Editing a nanobody against S-adenosylmethionine decarboxylase proenzyme

The target is S-adenosylmethionine decarboxylase proenzyme from Alphaproteobacteria.

Target sequence: MVRNGVHCAGVHLIVDVYDGDRLDDIEHIESTLRACVEAAGATLLHIHLHRFQPTGVSGVAVLAESHISIHTWPEARYAALDVFMCGNAEPDACIPILRKAFSARRIAVSELLRGQGT

Starting nanobody, numbered sequentially rather than by an antibody scheme: QVQLVESGGALVQPGGSLRLSCAASGFTGESIAMRWYRQAPGKEREWVAGINIDNGRTSYEDSVEGRFTISRDDARNTVYLQMNSLKPEDTAVYYCTKLVLDPRVMPVPKYWGQGTQVTVSS

Co-folded model of the target and the binder:
């Protein structure tokens, strides 16, 4: 794939959600990840979410194009996500979905191009 | 009523250029992305190019990278596909799509136009 003129194997978005809501709602989190996969044009193979006690959710959506992962800290109103996609998927489409789904006041995104030159 | 209208498809010789347009109207809510797809006879519809509305980033399928350029005109709510160095294998019906943010975070609805025919033939 090519990102801003650079040949790479995939794009890895490191996403930090700050001041987010519904970060302990496992069904909402699953629906959000499924919406991200659809919006990015990726193919979902498996999805698994684990609920922690007393709070928090960790999960991975396994894609034909790599994965999306999430881990939430509801007490801190924070979630950490990896959006890693290759092929014809468009991971940037996930960002407005995550912002809306968690009502985030701020989202920080760091981008890594994986496998440059391959 | 939401509407996407593609235009600009034509018959062109190999090596030629075309500019496709996609005008969007009637949409409410926040736009996520606009994309071009194409479908050649007897084949499945395939993604060609996309532009993310939030940050303006563009992306391209490998076979068109360097030859096609997606762009937008926000004032006209229109997206364009500039197609250069056209090849016979670019022959297809070209469709634009628009992804819109649903307030309830459901499967993201994807809207399609009617398509515009591009034929690259000597």
């Amino acid at each position: 794939m090519v990102r801003n003129g650079v040949h790479c194997a995939g794009v890895h978005l490191i996403v930090d959600v700050y001041d987010g809501d519904r970060l302990d709602d496992i069904e909402h989190i699953e629906s959000t990840l499924r919406a991200c996969v659809e919006a990015a044009g990726a193919t979902l193979l498996h999805i698994h979410l684990h609920r922690f006690q007393p709070t928090g959710v960790s999960g991975v959506a396994v894609l034909a194009e790599s994965h999306i992962s999430i881990h939430t800290w509801p007490e801190a109103r924070y979630a950490a996500l990896d959006v890693f996609m290759c092929g014809n998927a468009e991971p940037d489409a996930c960002i407005p979905i995550l912002r809306k789904a968690f009502s985030a006041r701020r989202i920080a995104v760091s981008e890594l191009l994986r496998g440059q030159g391959t | 009523q939401v509407q996407l209208v593609e235009s600009g498809g034509a018959l062109v010789q190999p090596g030629g250029s075309l500019r496709l347009s996609c005008a969007a109207s009637g949409f409410t809510g926040e736009s996520i992305a606009m994309r071009w797809y194409r479908q050649a006879p007897g084949k499945e519809r395939e993604w060609v190019a996309g532009i993310n509305i939030d940050n303006g980033r563009t992306s391209y399928e490998d076979s068109v990278e360097g030859r096609f350029t997606i762009s937008r005109d926000d004032a006209r709510n229109t997206v364009y596909l500039q197609m250069n160095s056209l090849k016979p294998e670019d022959t297809a019906v070209y469709y634009c799509t628009k992804l819109v943010l649903d307030p309830r975070v459901m499967p993201v609805p994807k809207y399609w136009g009617q398509g515009t025919q591009v034929t690259v033939s000597s």

Every structure and outcome here comes from computational prediction, and none has been measured.

Step 1. Problem: What does M106I, in the nanobody's CDR3 loop, do to the starting design? Solution: The predicted effect is positive. Methionine only grazes target A35, whereas isoleucine rests against both A35 and S31, a helical turn apart. The branched, less flexible side chain probably fits these small residues more snugly. This variant becomes the running best.

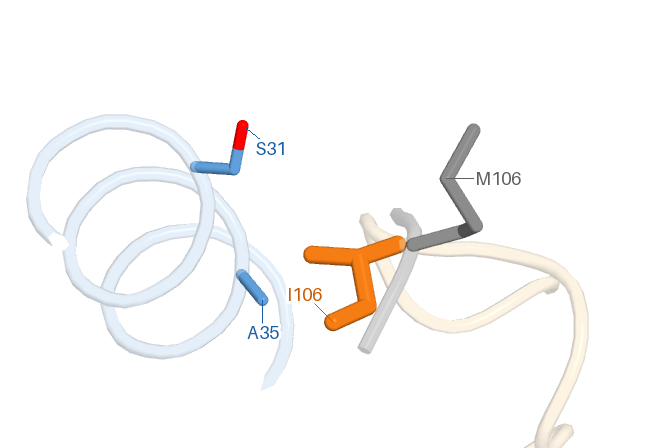
M106I beside target S31 and A35, with the old side chain gray, the new one orange and target residues blue. Dashes in these pictures mark polar contacts in a single prediction; the text goes by what most predictions agree on, which may be fewer bonds.

Step 2. Problem: How does N52L in CDR2 fare alongside V100T, L101F and P107K in CDR3? Solution: The combination scores above the running best and replaces it. Binder L52 keeps asparagine's contact with target D92 and adds A93, while binder F101 reaches target I97 as well as K100. Binder position 107 gives up target A35 and E38, and position 100 has no lasting contact either way. Elsewhere, binder E30 gains a salt bridge to target K100, and binder I106 meets target H28. Broader hydrophobic packing may explain the gain, but no single edit can take the credit.

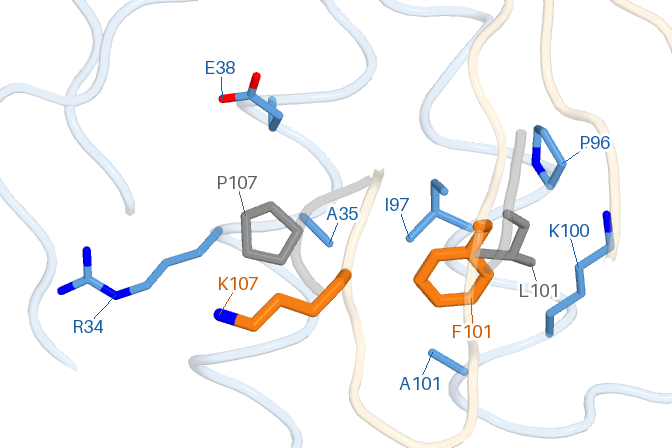
L101F and P107K, with target residues including A35, E38, I97 and K100.

Step 3. Problem: What happens with G50H in CDR2? Solution: It is predicted to diminish binding sharply. The glycine just brushes target E90, which is held by binder R35, W47 and S59. With histidine, the nanobody can no longer be placed reliably on the target, perhaps because the ring crowds this polar cluster. G50 stays.

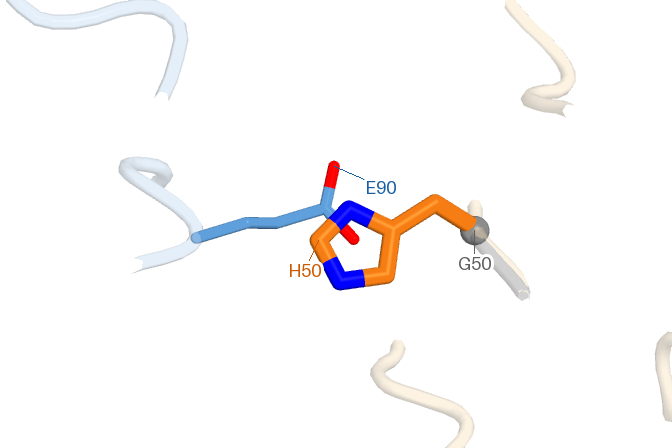
G50H laid onto the earlier design's pose, near target E90.

Step 4. Problem: How does I32F in CDR1 compare with the running best? Solution: It scores far below, so I32 remains. The isoleucine lies against target P96 and I97, a nonpolar patch on a helix, and the phenylalanine variant yields no trustworthy complex. Since both side chains are hydrophobic, size or shape is the likely obstacle.

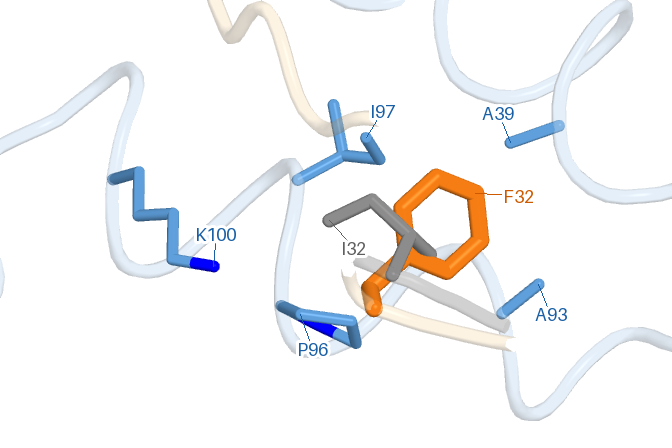
I32F overlaid on the earlier pose, with target residues including A93, P96 and I97.

Step 5. Problem: What is the effect of I106W in CDR3? Solution: The edit is computed to be highly unfavorable. In the running best, isoleucine touches target H28, S31 and A101. Tryptophan keeps them all and adds T32, so the contacts alone do not explain the drop. The bulky ring may fit only at some cost to the loop's shape. I106 is retained.

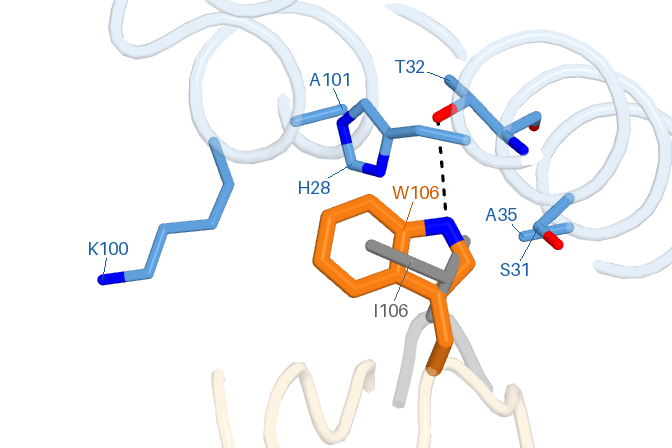
I106W among target residues including H28, S31, T32 and A101.

Step 6. Problem: What comes of V108F, further along CDR3? Solution: It is expected to hurt considerably. Valine sits against target A35 and A39. Phenylalanine extends to E38 and I97 too, but binder I106 loses its contact with target A101. The ring may be making room for itself by displacing its own loop. V108 stays.

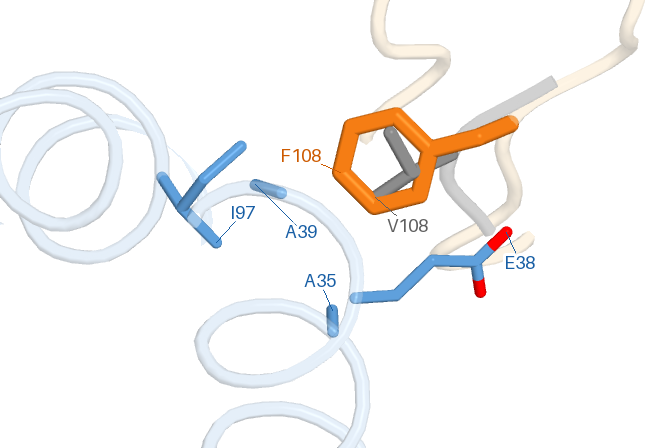
V108F with target A35, E38, A39 and I97.

Step 7. Problem: How does the design respond to L99G in CDR3? Solution: The predicted effect is strongly negative. Leucine leans on target A39, and with glycine there is no dependable binding arrangement. Removing the side chain probably leaves a gap and may also loosen the loop. The running best keeps L99.

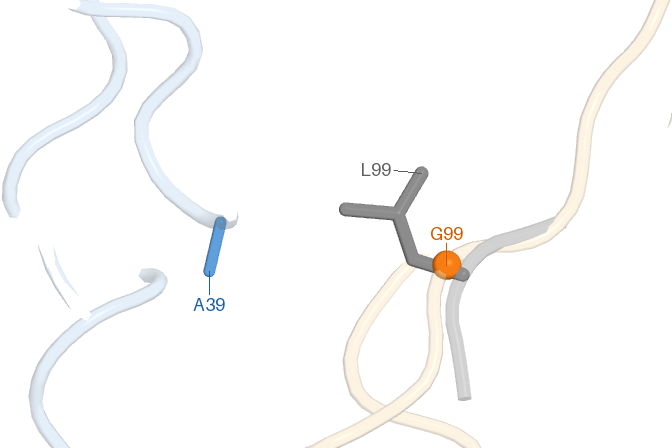
L99G placed on the earlier pose, next to target A39.

Step 8. Problem: What do E30D in CDR1 and I53A and D54E in CDR2 do together? Solution: They are predicted to boost binding, and all are carried forward. Binder D30 preserves the salt bridge to target K100, and binder position 53 makes no stable contact before or after. Binder D54 only skims target P96 at this stage, whereas the longer E54 forms a salt bridge with target R99. That pairing plausibly contributes, though it is not tested alone, and aspartate makes the same bridge in the starting design.

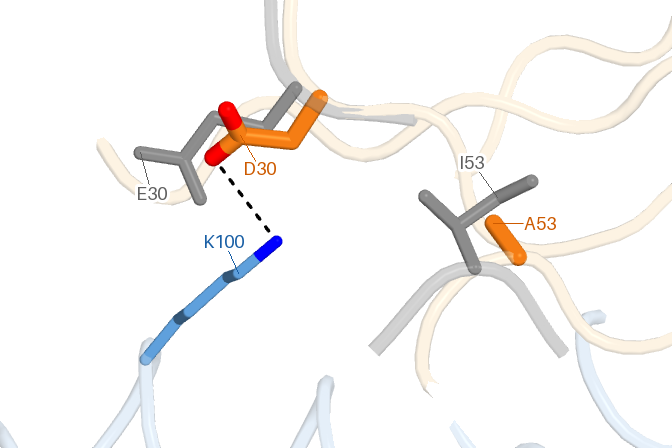
E30D and I53A, shown with target K100.

Step 9. Problem: Where does P109Y in CDR3 leave the design? Solution: It scores above the running best and takes its place. Neither proline nor tyrosine touches the target consistently, although binder E54 now settles against target P96. Direct contacts do not account for the gain; replacing a rigid proline may let the loop sit differently.

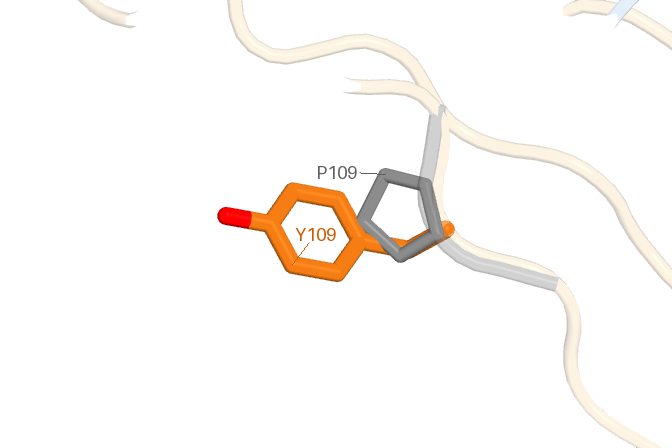
P109Y, with no target residue close enough to be drawn.

Step 10. Problem: What does V108K do in CDR3? Solution: It is computed to be very unfavorable. Valine now nestles against target A35 and E38, and the lysine variant has no reliable placement. Although the acidic E38 might seem a natural partner, a long, charged side chain probably fits poorly in this close-packed spot. Valine is kept.

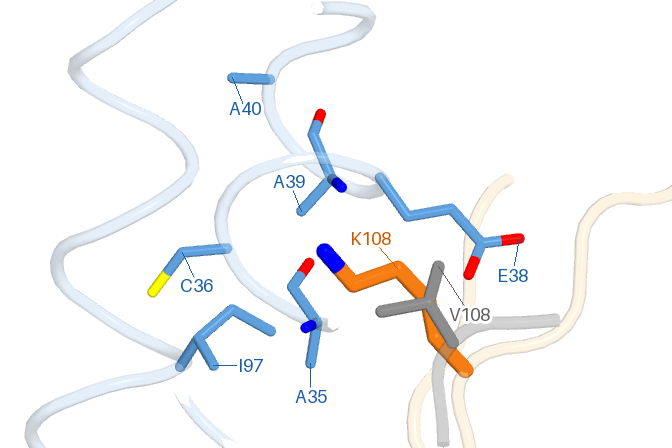
V108K superimposed on the earlier pose, with target residues including A35, E38, A39 and I97.

Step 11. Problem: How do E54D and R57K in CDR2 combine with T100N and F101L in CDR3? Solution: The set is expected to hurt and is dropped. Binder D54 still pairs with target R99 but leaves P96. Binder K57 keeps arginine's salt bridges to target D92 and E111, and remains near the like-charged target R3. Binder L101 still meets target I97 and K100, binder N100 stays unengaged, and binder I106 gains target T32. With so much preserved, the contacts offer no clear culprit, though smaller side chains may fill the interface less well.

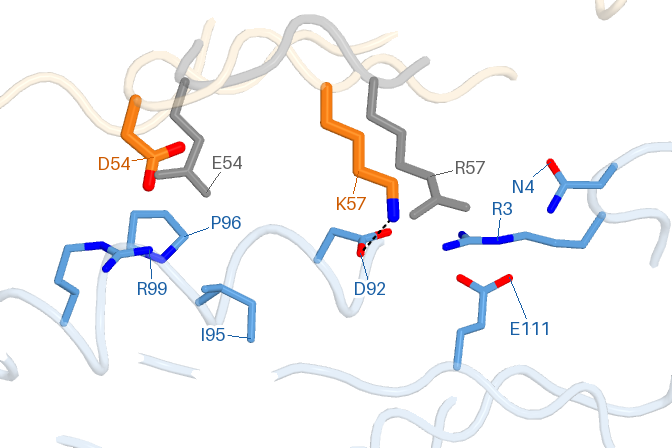
R57K and E54D, with target residues including R3, D92, P96, R99 and E111.

Step 12. Problem: What is the outcome of G50Y in CDR2? Solution: It scores far below the running best. Where glycine hardly reaches target E90, tyrosine presses against it and hydrogen bonds to both E90 and D92. These attractive-looking contacts do not explain the result. As with histidine, the cost may lie in fitting a ring where there was no side chain. G50 remains.

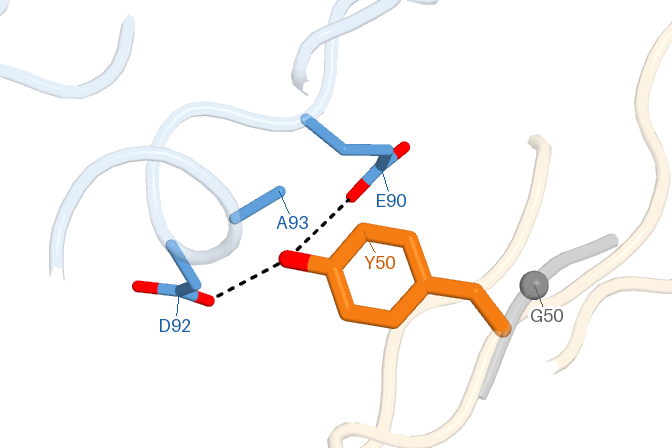
G50Y with target E90, D92 and A93.

Step 13. Problem: How does P103D in CDR3 play out? Solution: The predicted effect is about neutral. Proline rests on target K100, while aspartate makes only glancing contact and forms no salt bridge despite its opposite charge. Binder I106 picks up target T32, which may offset the lost packing. The running best keeps P103.

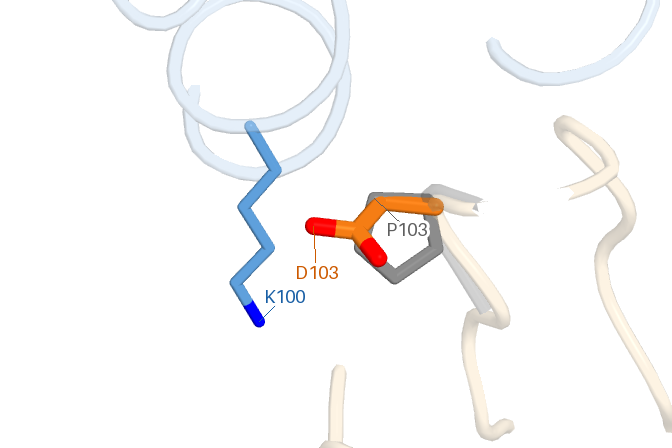
P103D beside target K100.

Step 14. Problem: What follows from F101R in CDR3? Solution: It is predicted to diminish binding greatly. Phenylalanine covers target I97 and K100, but with arginine no convincing complex emerges. A positive charge is probably ill suited to a spot between a hydrophobic residue and a lysine. F101 stays.

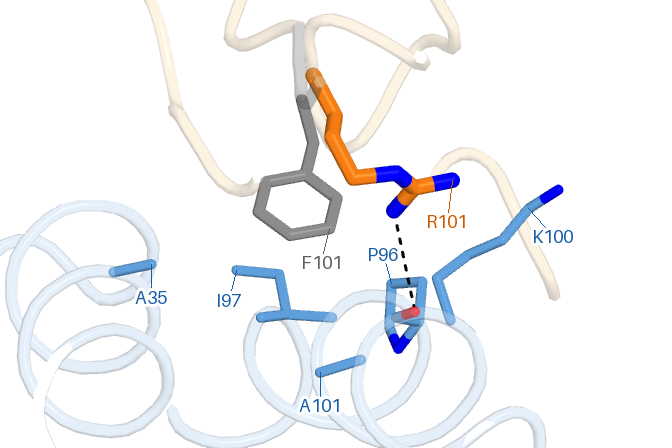
F101R set onto the earlier pose, with target residues including P96, I97 and K100.

Step 15. Problem: What happens when D30A in CDR1 accompanies G50A and E54D in CDR2? Solution: The trio is computed to be unfavorable and is set aside. Binder A30 still touches target K100 but cannot form the salt bridge. Binder A50, like glycine, only brushes target E90, and binder D54 retains target P96 and R99. Elsewhere, binder W47 loses its hydrogen bond to target E90, and binder D62 lets go of target M1 and the V2 backbone. These losses could explain the decline, but the edits' shares cannot be separated.

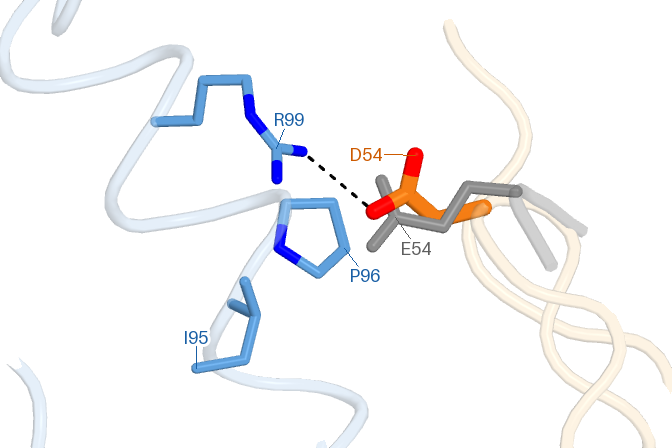
E54D with target I95, P96 and R99.

Step 16. Problem: How does L52W in CDR2 fare? Solution: The predicted effect is negative, and large. Leucine fits against target D92 and A93. Tryptophan adds target E90, but binder R57 stops packing against target D92, suggesting that the big ring disturbs its neighbor. L52 is retained.

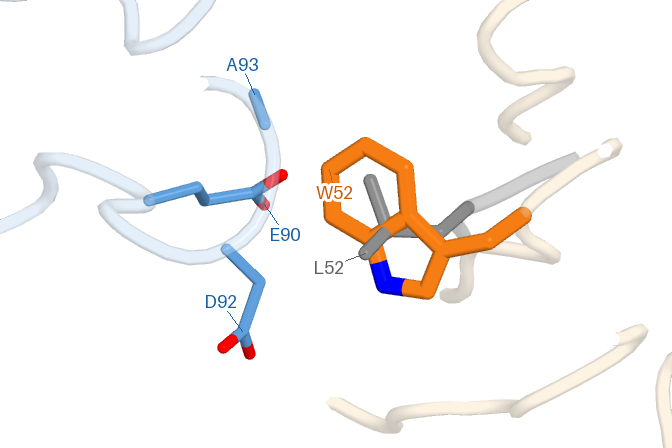
L52W near target E90, D92 and A93.

Step 17. Problem: What does L99K in CDR3 bring? Solution: It scores roughly level with the running best, which keeps L99. Lysine trades leucine's contact with target A39 for packing, a salt bridge and a backbone hydrogen bond with target E38. Binder R57, S59 and I106 gain some packing. However, target E90 loses its packing with binder R35 and its hydrogen bond with binder W47, and binder R57 loses its bridge to target E111. The gains and losses appear to cancel.

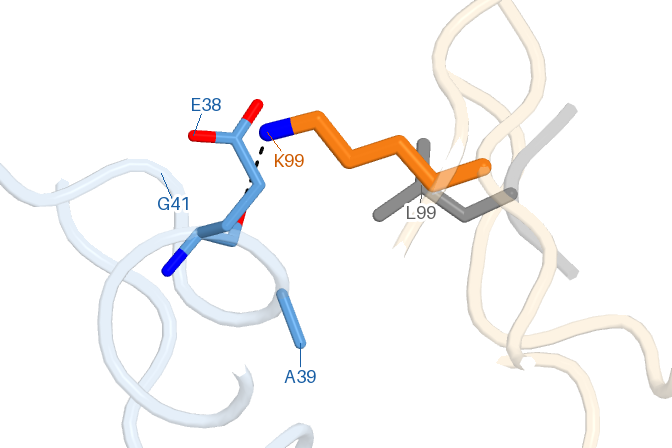
L99K with target E38, A39 and G41.

The overall best is the design from step 9, which scores far above the start and has a confidently predicted interface. It carries E30D, N52L, I53A, D54E, V100T, L101F, M106I, P107K and P109Y.

Final sequence: QVQLVESGGALVQPGGSLRLSCAASGFTGDSIAMRWYRQAPGKEREWVAGILAENGRTSYEDSVEGRFTISRDDARNTVYLQMNSLKPEDTAVYYCTKLTFDPRVIKVYKYWGQGTQVTVSS

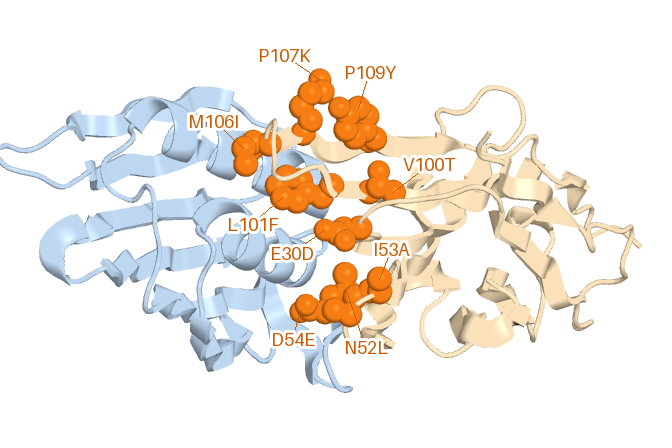
The final complex, with the target pale blue, the binder pale orange and side chains that differ from the start as orange spheres.

What does this target want from a binder? The predictions favor well-fitted hydrophobic side chains against its helices: binder I32 on target P96 and I97, binder L52 on target D92 and A93, binder F101 on target I97 and K100, binder I106 on target H28, S31 and A101, and binder V108 on target A35 and E38. Binder position 99 seems to need a substantial side chain, with leucine and lysine about equal. Tyrosine is preferred to proline at binder position 109, apparently indirectly.

Around that packing, the favored designs pair opposite charges: binder D30 with target K100, binder E54 with target R99, and binder R57 with target D92 and E111. They also keep binder R35, W47 and S59 around target E90, with glycine at binder position 50. These polar contacts are not tested one by one, so their individual worth is uncertain.

On the binder, the predictions argue against rings at position 50, bulky aromatics at 32, 52, 106 and 108, arginine at 101, lysine at 108 and glycine at 99. Larger side chains often touch more of this target yet score much lower, so the predictions appear to reward fit over reach.